Scientist: What is the target?

Colleague: A winged helix-turn-helix transcriptional regulator from a Candidatus Bathyarchaeota archaeon, possibly just one domain of it. The site is mostly helical, with hydrophobic side chains among charged ones.

Scientist: The target sequence is: MSITLSPIGREDIKNLETALLIETLFRKDVLEALKDPSQRITWLTSLGIAAGALAREKAKMTIRQIAEELGISEATVRSHLTGKTKAGQLVRETYEKFLKEGVTMKSLEILLSKDEINNKINELENTIEELKKKLEELKNLLK

The starting minibinder, 64 residues long, is: DDDSDDESEEFRLMLAVAAAVQVFFDAERKARKNGGDEEEEEEVEEAAKRLDELLDPFFDLAYN

Modelled complex:
Amino acid sequence: MSITLSPIGREDIKNLETALLIETLFRKDVLEALKDPSQRITWLTSLGIAAGALAREKAKMTIRQIAEELGISEATVRSHLTGKTKAGQLVRETYEKFLKEGVTMKSLEILLSKDEINNKINELENTIEELKKKLEELKNLLK
Amino acid sequence: DDDSDDESEEFRLMLAVAAAVQVFFDAERKARKNGGDEEEEEEVEEAAKRLDELLDPFFDLAYN
């Protein structure tokens, strides 16, 4: 249930990386940026790299080790870790929030259910179709 | 009128979005590390498509 903010092993790193990513992703300003579909995937990729880089920095990995594990250049790693990128700034803000307030239980539930959530995507796709239908019915009632 | 039901649906949709995001990041990182052959790029594209399919209803629910 707990996420360490000073990871030692690979499982600790992966858990911190995921917590940073999920908590940052559902920030209101980040969700606002994701409304633009033309930049959505580029933005998410940057967030994932920034989260992975920060978690590995906290595990005391070198810039070279981080770059090799993430499959990116050392310059890109440095850019995220030094706050030259927006994704790097946001993920570091999330880390500082964890230091002050702890990791939220909602984020922890998401982390612990990764494999089950993949299976639930299909179930929720059906639910999403029902919600779209209900929204259309409500819009028609308003006409 | 019952806001708790809406928050429960939002949380379940957040779970689906989070899962789709994780699938996307795992696929994208794998493709990046392995040079991005056709199968790996197809996995990335499929994961991105799932994300788009989940995010549009999420924004409608949260921002409409």
């Amino acid at each position: 249930m707990s996420i360490t903010l000073s990871p030692i092993g690979r499982e600790d790193i992966k858990n911190l990386e995921t917590a940073l990513l999920i908590e940052t992703l559902f920030r209101k300003d980040v969700l606002e940026a994701l409304k633009d579909p033309s930049q959505r995937i580029t933005w998410l990729t940057s967030l994932g790299i920034a989260a992975g880089a920060l978690a590995r920095e906290k595990a005391k990995m070198t810039i070279r080790q981080i770059a090799e594990e993430l499959g990116i250049s050392e310059a890109t790693v440095r850019s995220h870790l030094t706050g030259k990128t927006k994704a790097g700034q946001l993920v570091r803000e999330t880390y500082e929030k964890f230091l002050k307030e702890g990791v939220t239980m909602k984020s922890l539930e998401i982390l612990l259910s990764k494999d089950e959530i993949n299976n639930k995507i299909n179930e929720l796709e059906n639910t999403i179709e029902e919600l779209k239908k209900k929204l259309e019915e409500l819009k028609n009632l308003l006409k | 009128d019952d806001d708790s039901d809406d928050e429960s649906e939002e949380f379940r949709l957040m779970l689906a979005v989070a899962a789709a995001v994780q699938v996307f990041f795992d696929a994208e990182r794998k493709a990046r590390k392995n040079g991005g052959d056709e199968e790996e790029e197809e996995e990335v594209e499929e994961a991105a498509k799932r994300l788009d399919e989940l995010l549009d209803p999420f924004f409608d629910l949260a921002y409409n």

How should I read the outcomes?

Colleague: Every structure and change in binding here is predicted, not measured. Each variant is made from the best design so far and compared with it. Residues are the binder's unless we assign them to the target.

Scientist: In helix 1, F11 rests on target K106 and E109, F25 meets target G48, E28 grazes target T45, and L13 has no steady partner. If we make F11→I, L13→G, F25→W and E28→N, do we lose affinity?

Colleague: Yes, predicted affinity falls, and the binder cannot be placed reliably. Glycine may weaken the helix, but no replacement can be singled out.

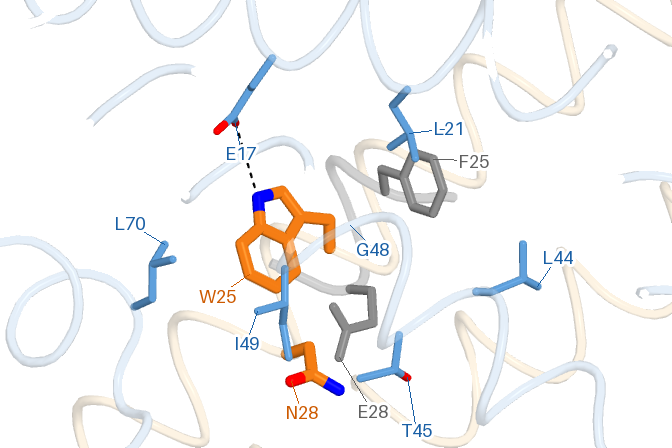
F25→W and E28→N near target T45 and G48, with old side chains gray, new ones orange and target residues blue. The close-ups each come from a single predicted structure, whose polar contacts are dashed; some don't hold up in repeat predictions, and the text doesn't count them.

Scientist: K33 in helix 1 lies against target E69. What is the net effect of K33→R on binding?

Colleague: Essentially none is predicted, so K33 stays. Arginine meets the same glutamate, and one long, positive side chain probably serves like the other.

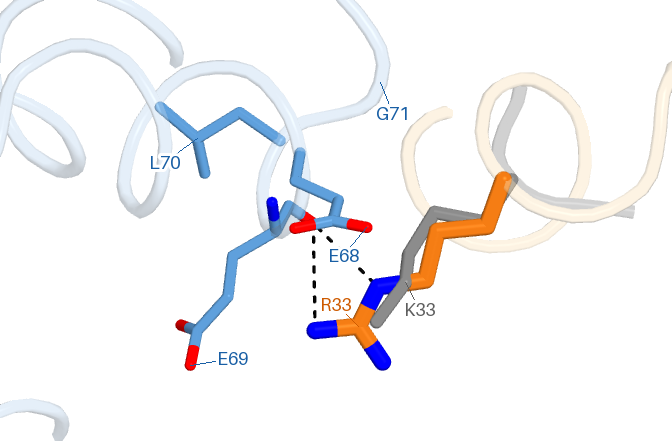
K33→R beside target E68 and E69.

Scientist: Take A19→E and E53→R, at positions without steady target contact, plus E28→I and K33→Q, by target T45 and E69. Is that an improvement?

Colleague: No, a predicted step backward. The model settles on no trustworthy arrangement, so contacts cannot explain the loss.

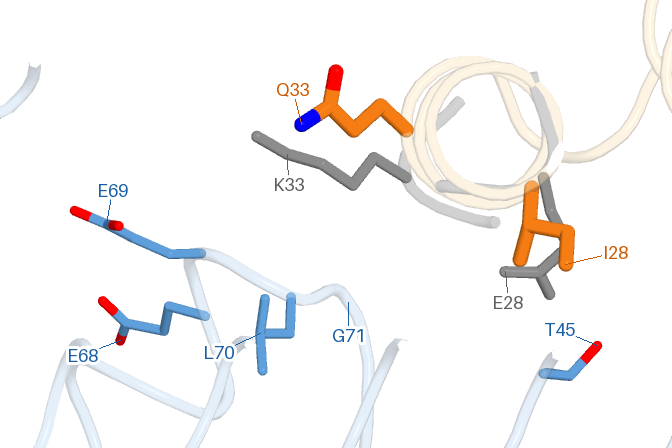
K33→Q and E28→I laid onto the earlier design's pose, near target E69 and T45.

Scientist: Q22 in helix 1 brushes target T18, L21 and K114. Does Q22→E cost affinity?

Colleague: No, predicted affinity is kept, though not improved, so Q22 stays. Glutamate forms a salt bridge with target K14 and leans on target K114. The bridge may only repay the cost of drawing the charges out of water.

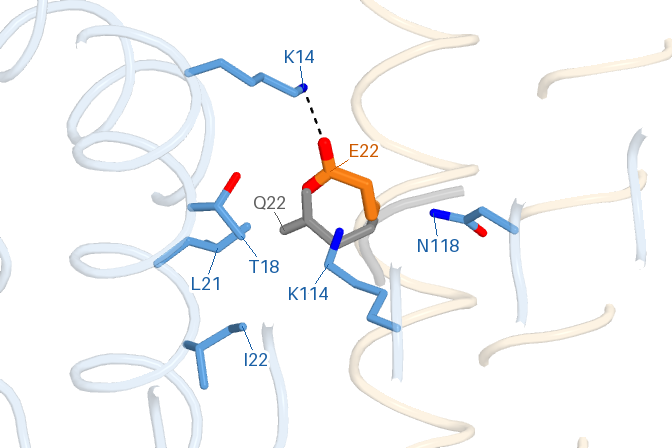
Q22→E among target K14, T18 and K114.

Scientist: R32 touches target I49, G71 and I72 and hydrogen-bonds to the target backbone at L70 and G71. F59 covers target L31, L34 and K35, F11 meets target K106 and E109, and A20 has no steady partner. What is the net effect of F11→L, A20→K, R32→K and F59→A?

Colleague: A net loss in predicted binding, with no dependable pose. Stripping the ring from position 59 could cost hydrophobic packing, but that replacement is not isolated.

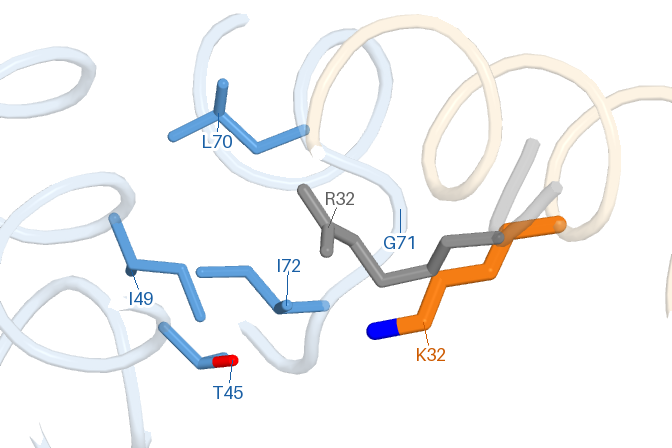
R32→K near target I49, G71 and I72.

Scientist: In helix 2, A48 touches target I41, D52 pairs with target R40, and F58 meets target F26 and L31. Would A48→I, D52→W and F58→W, together with A20→K, be an improvement?

Colleague: No, they are predicted to set binding back, and the placement is uncertain. The larger side chains may crowd the interface, tryptophan cannot keep the salt bridge, and A20→K could also contribute.

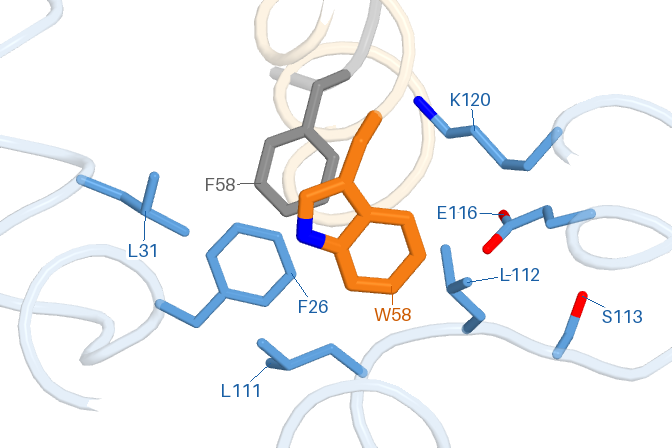
F58→W near target F26 and L31.

Scientist: R29 pairs with target E17 and touches target L70, close to the target's positive R56. D52 and L55 meet target R40, and Y63 meets target K35. If we make R29→I, D52→N, L55→F and Y63→D, do we lose affinity?

Colleague: No, we are predicted to gain it, and this becomes the best design so far. I29 still touches target L70, N52 hydrogen-bonds to target R40, F55 spans target L34, R40 and L44, and D63 forms a salt bridge with target K35. Elsewhere, D26 pairs with target K14. Less repulsion and broader hydrophobic packing plausibly help, though the credit belongs to the set.

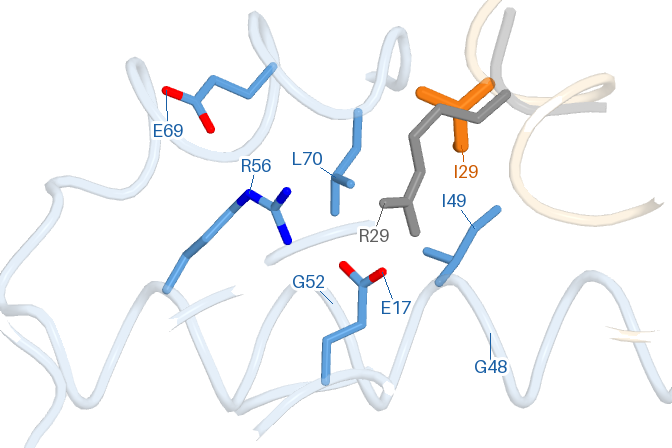
R29→I among target E17, R56 and L70.

Scientist: R32 now lies against the target's loop residues G71 and I72. What does R32→W do to binding overall?

Colleague: It has no net predicted effect, so R32 stays. Tryptophan keeps those contacts and reaches target T45 and I49. E28 gains a hydrogen bond to that threonine while F24 loses touch with it, so the changes may cancel.

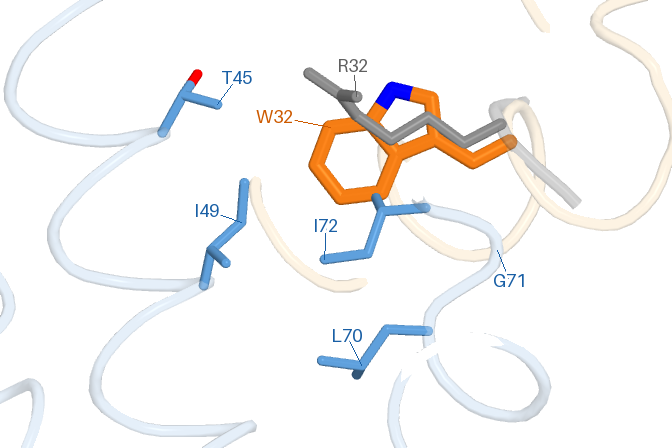
R32→W beside target T45, I49, G71 and I72.

Scientist: F25 now touches target E17, G48 and I49, while A62 in helix 2 has no steady partner. Do F25→Y and A62→V improve on the best design so far?

Colleague: Yes, a predicted improvement, and both are carried forward. Y25 hydrogen-bonds to target E17 and nestles against target L21 and G48. V62 makes no lasting contact, so tyrosine, a ring with a polar tip, is the likelier but unproven cause.

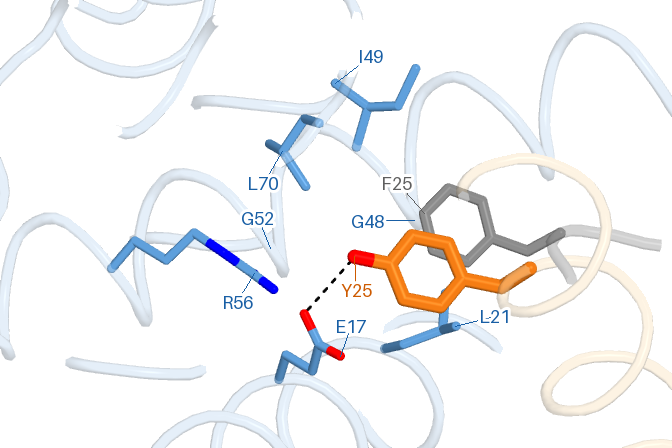
F25→Y near target E17, L21 and G48.

Scientist: Y25 has those contacts, and D26 pairs with target K14 near the negative target E17. E9 and L54 lack steady partners. Do we lose affinity with E9→M, Y25→I, D26→S and L54→A?

Colleague: No, computed affinity holds level, and none is adopted. I25 keeps only target G48, S26 loses the salt bridge, and D56 loses its own with target R40. Relieving repulsion from target E17 may offset part of this.

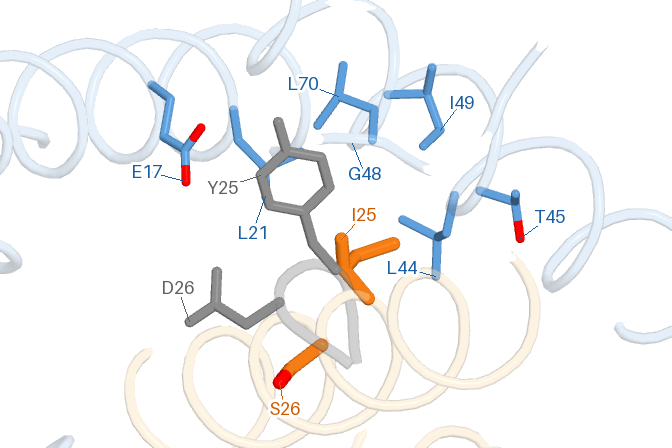
Y25→I and D26→S near target E17, L21 and G48.

Scientist: Suppose E9→M and Y25→I come instead with Q22→E and I29→V, where Q22 touches target T18 and I29 target L70. What is the net effect?

Colleague: A loss in modelled binding. E22 bonds with target K14 and T18, and V29 still reaches target L70, but I25 again lacks tyrosine's hydrogen bond, and R50 loses a salt bridge with target E125. Shrinking both 25 and 29 may leave this patch underfilled.

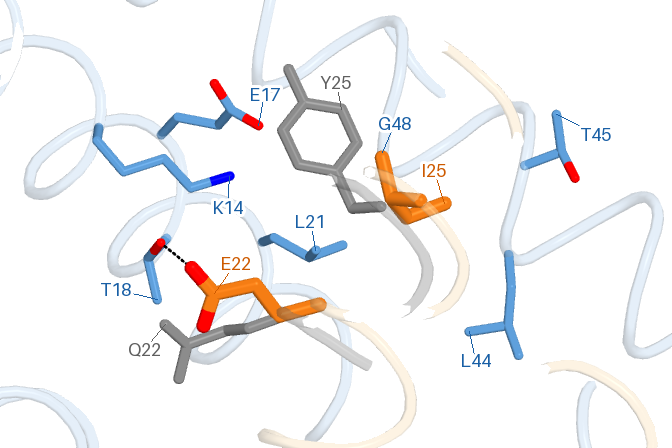
Y25→I and Q22→E near target K14, E17, T18 and G48.

Scientist: Is Y25→R alone an improvement, replacing the ring that meets target E17, L21 and G48?

Colleague: No, a large predicted step backward. Arginine forms a salt bridge with target E17 and a hydrogen bond to the backbone of target G48, but sits near target R56 and gives up target L21. I29 also leaves target L70. Repulsion and lost packing probably outweigh the new bonds.

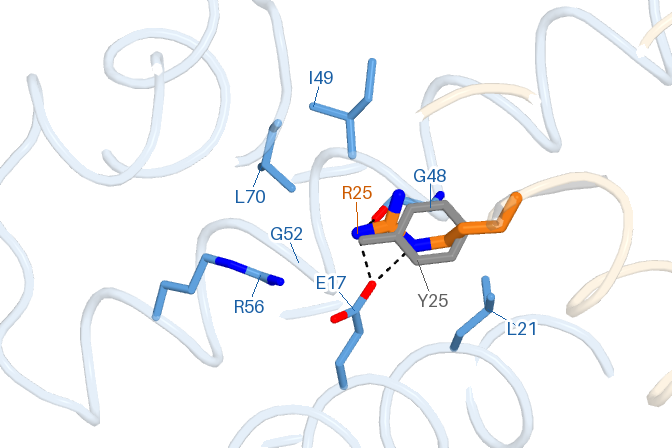
Y25→R among target E17, G48 and R56.

Scientist: Q22 touches target T18 and F58 touches target L31, while E45 and L54 in helix 2 have no steady partners. If we make Q22→E, E45→R, L54→A and F58→Y, does affinity fall?

Colleague: No, it is predicted to rise, and all four are kept. E22 only skims target K14 and T18, Y58 stays on target L31, and R45 and A54 remain unengaged. Some contacts elsewhere disappear, so the interface does not explain the gain.

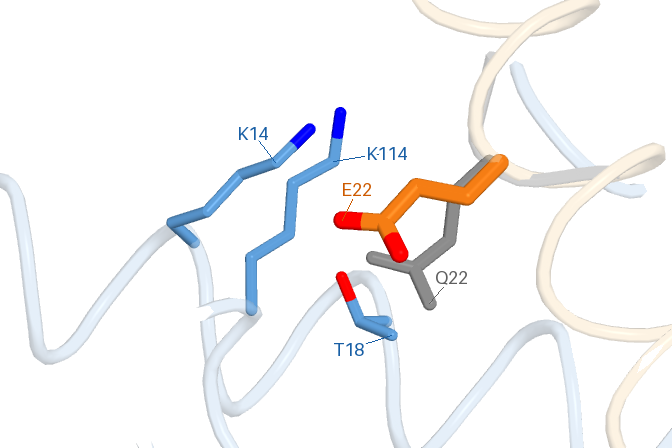
Q22→E near target K14, T18 and K114, with the old binder laid onto the new pose.

Scientist: D26 pairs with target K14, and I29 rests on target L70. Where do D26→E and I29→A leave binding?

Colleague: At a predicted net loss, despite new contacts from E22 and R32. E26 keeps both the salt bridge and the closeness to target E17, whereas A29 no longer reaches the leucine. That missing hydrophobic contact is the likelier cause, though it is not tested alone.

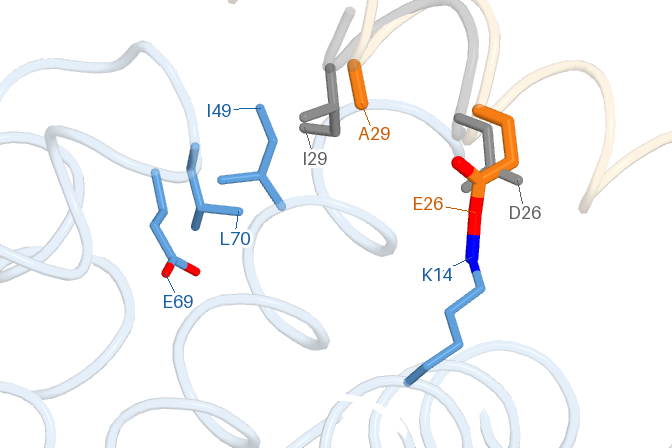
D26→E and I29→A near target K14 and L70.

Scientist: E40 in helix 2 makes no steady target contact. Is E40→D expected to beat the best design so far?

Colleague: Yes, it is a predicted improvement and is kept. Aspartate has the same charge on a shorter side chain and does not engage the target either, so the contacts offer no explanation.

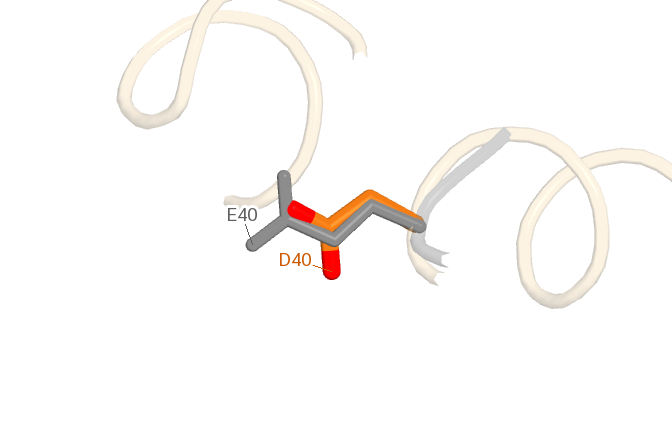
E40→D with the old binder laid onto the new pose and no target residue close enough to draw.

Scientist: A18 touches target I22 and A48 touches target I41, while F11 and E43 currently lack steady partners. Do F11→H, A18→L, E43→A and A48→E cost affinity?

Colleague: Yes, predicted affinity drops. H11 reaches target I110 and L18 adds target F26, but Y25 loses target L21, and E48 sets a charge against the hydrophobic target I41. That mismatch, or a shift forced by the larger leucine, may be responsible.

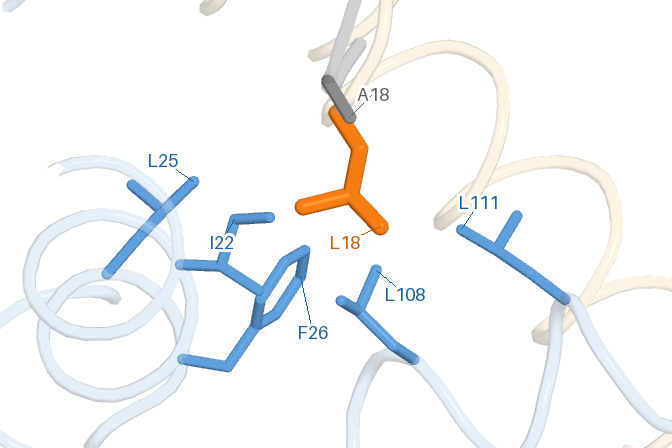
A18→L near target I22, L25 and F26.

Scientist: R32 still lies on target G71 and I72. What is the net effect of R32→W in this newer design?

Colleague: No appreciable change is predicted, so arginine remains. Tryptophan again adds target T45 and I49, and E28 hydrogen-bonds to that threonine. Extra bulk beside this loop seems tolerated but unrewarded.

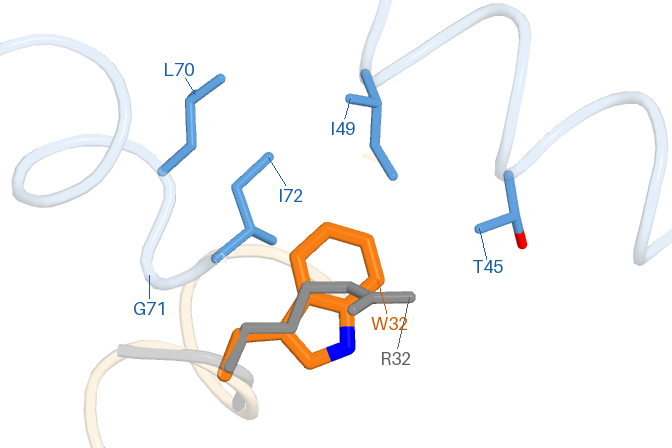
R32→W among target T45, I49, G71 and I72.

Scientist: Which design is best overall?

Colleague: The one carrying Q22→E, F25→Y, R29→I, E40→D, E45→R, D52→N, L54→A, L55→F, F58→Y, A62→V and Y63→D. It is predicted to bind far better than the start, with a confidently modelled interface.

Its sequence is: DDDSDDESEEFRLMLAVAAAVEVFYDAEIKARKNGGDEEDEEEVREAAKRLNEAFDPYFDLVDN

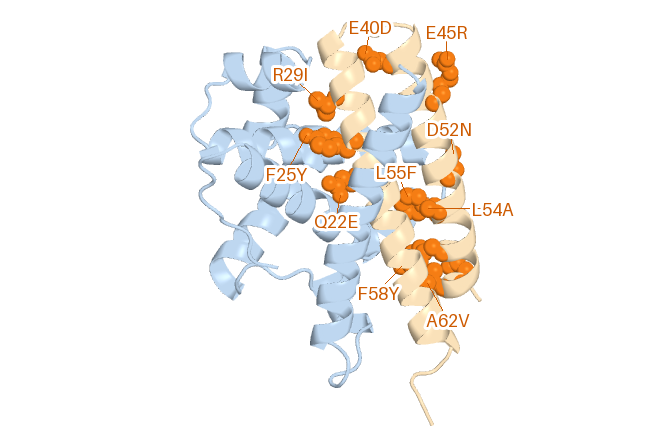
The whole final complex, with the target pale blue, the binder pale orange and side chains that differ from the start as orange spheres.

Scientist: So what does this target want from a binder?

Colleague: The predictions favor a hydrophobic face with matched polar partners around it. On helix 1, M14, V17, A18 and V21 cover the target patch formed by L21, I22, L25 and F26. Tyrosine at 25 combines packing with a hydrogen bond to target E17, although one combination tolerates isoleucine. Position 29 appears to suit an uncharged side chain long enough to reach target L70. D26 pairs with target K14, and position 32 accepts arginine or tryptophan.

On helix 2, the small A48 meets target I41, as does F24 from helix 1. Aromatic rings at 55, 58 and 59 cover target F26, L31, L34 and L44, while N52 and D63 give polar partners to target R40 and K35. Most of these preferences are inferred from contacts or grouped replacements, and position 40 shows that a residue without a steady contact can matter too.

Above all, the predictions argue against arginine at 25, close to target R56. More tentatively, they disfavor trimming 29 or 59 to alanine and putting bulk or charge at 48. An added salt bridge or a larger contact does not by itself mean better predicted binding.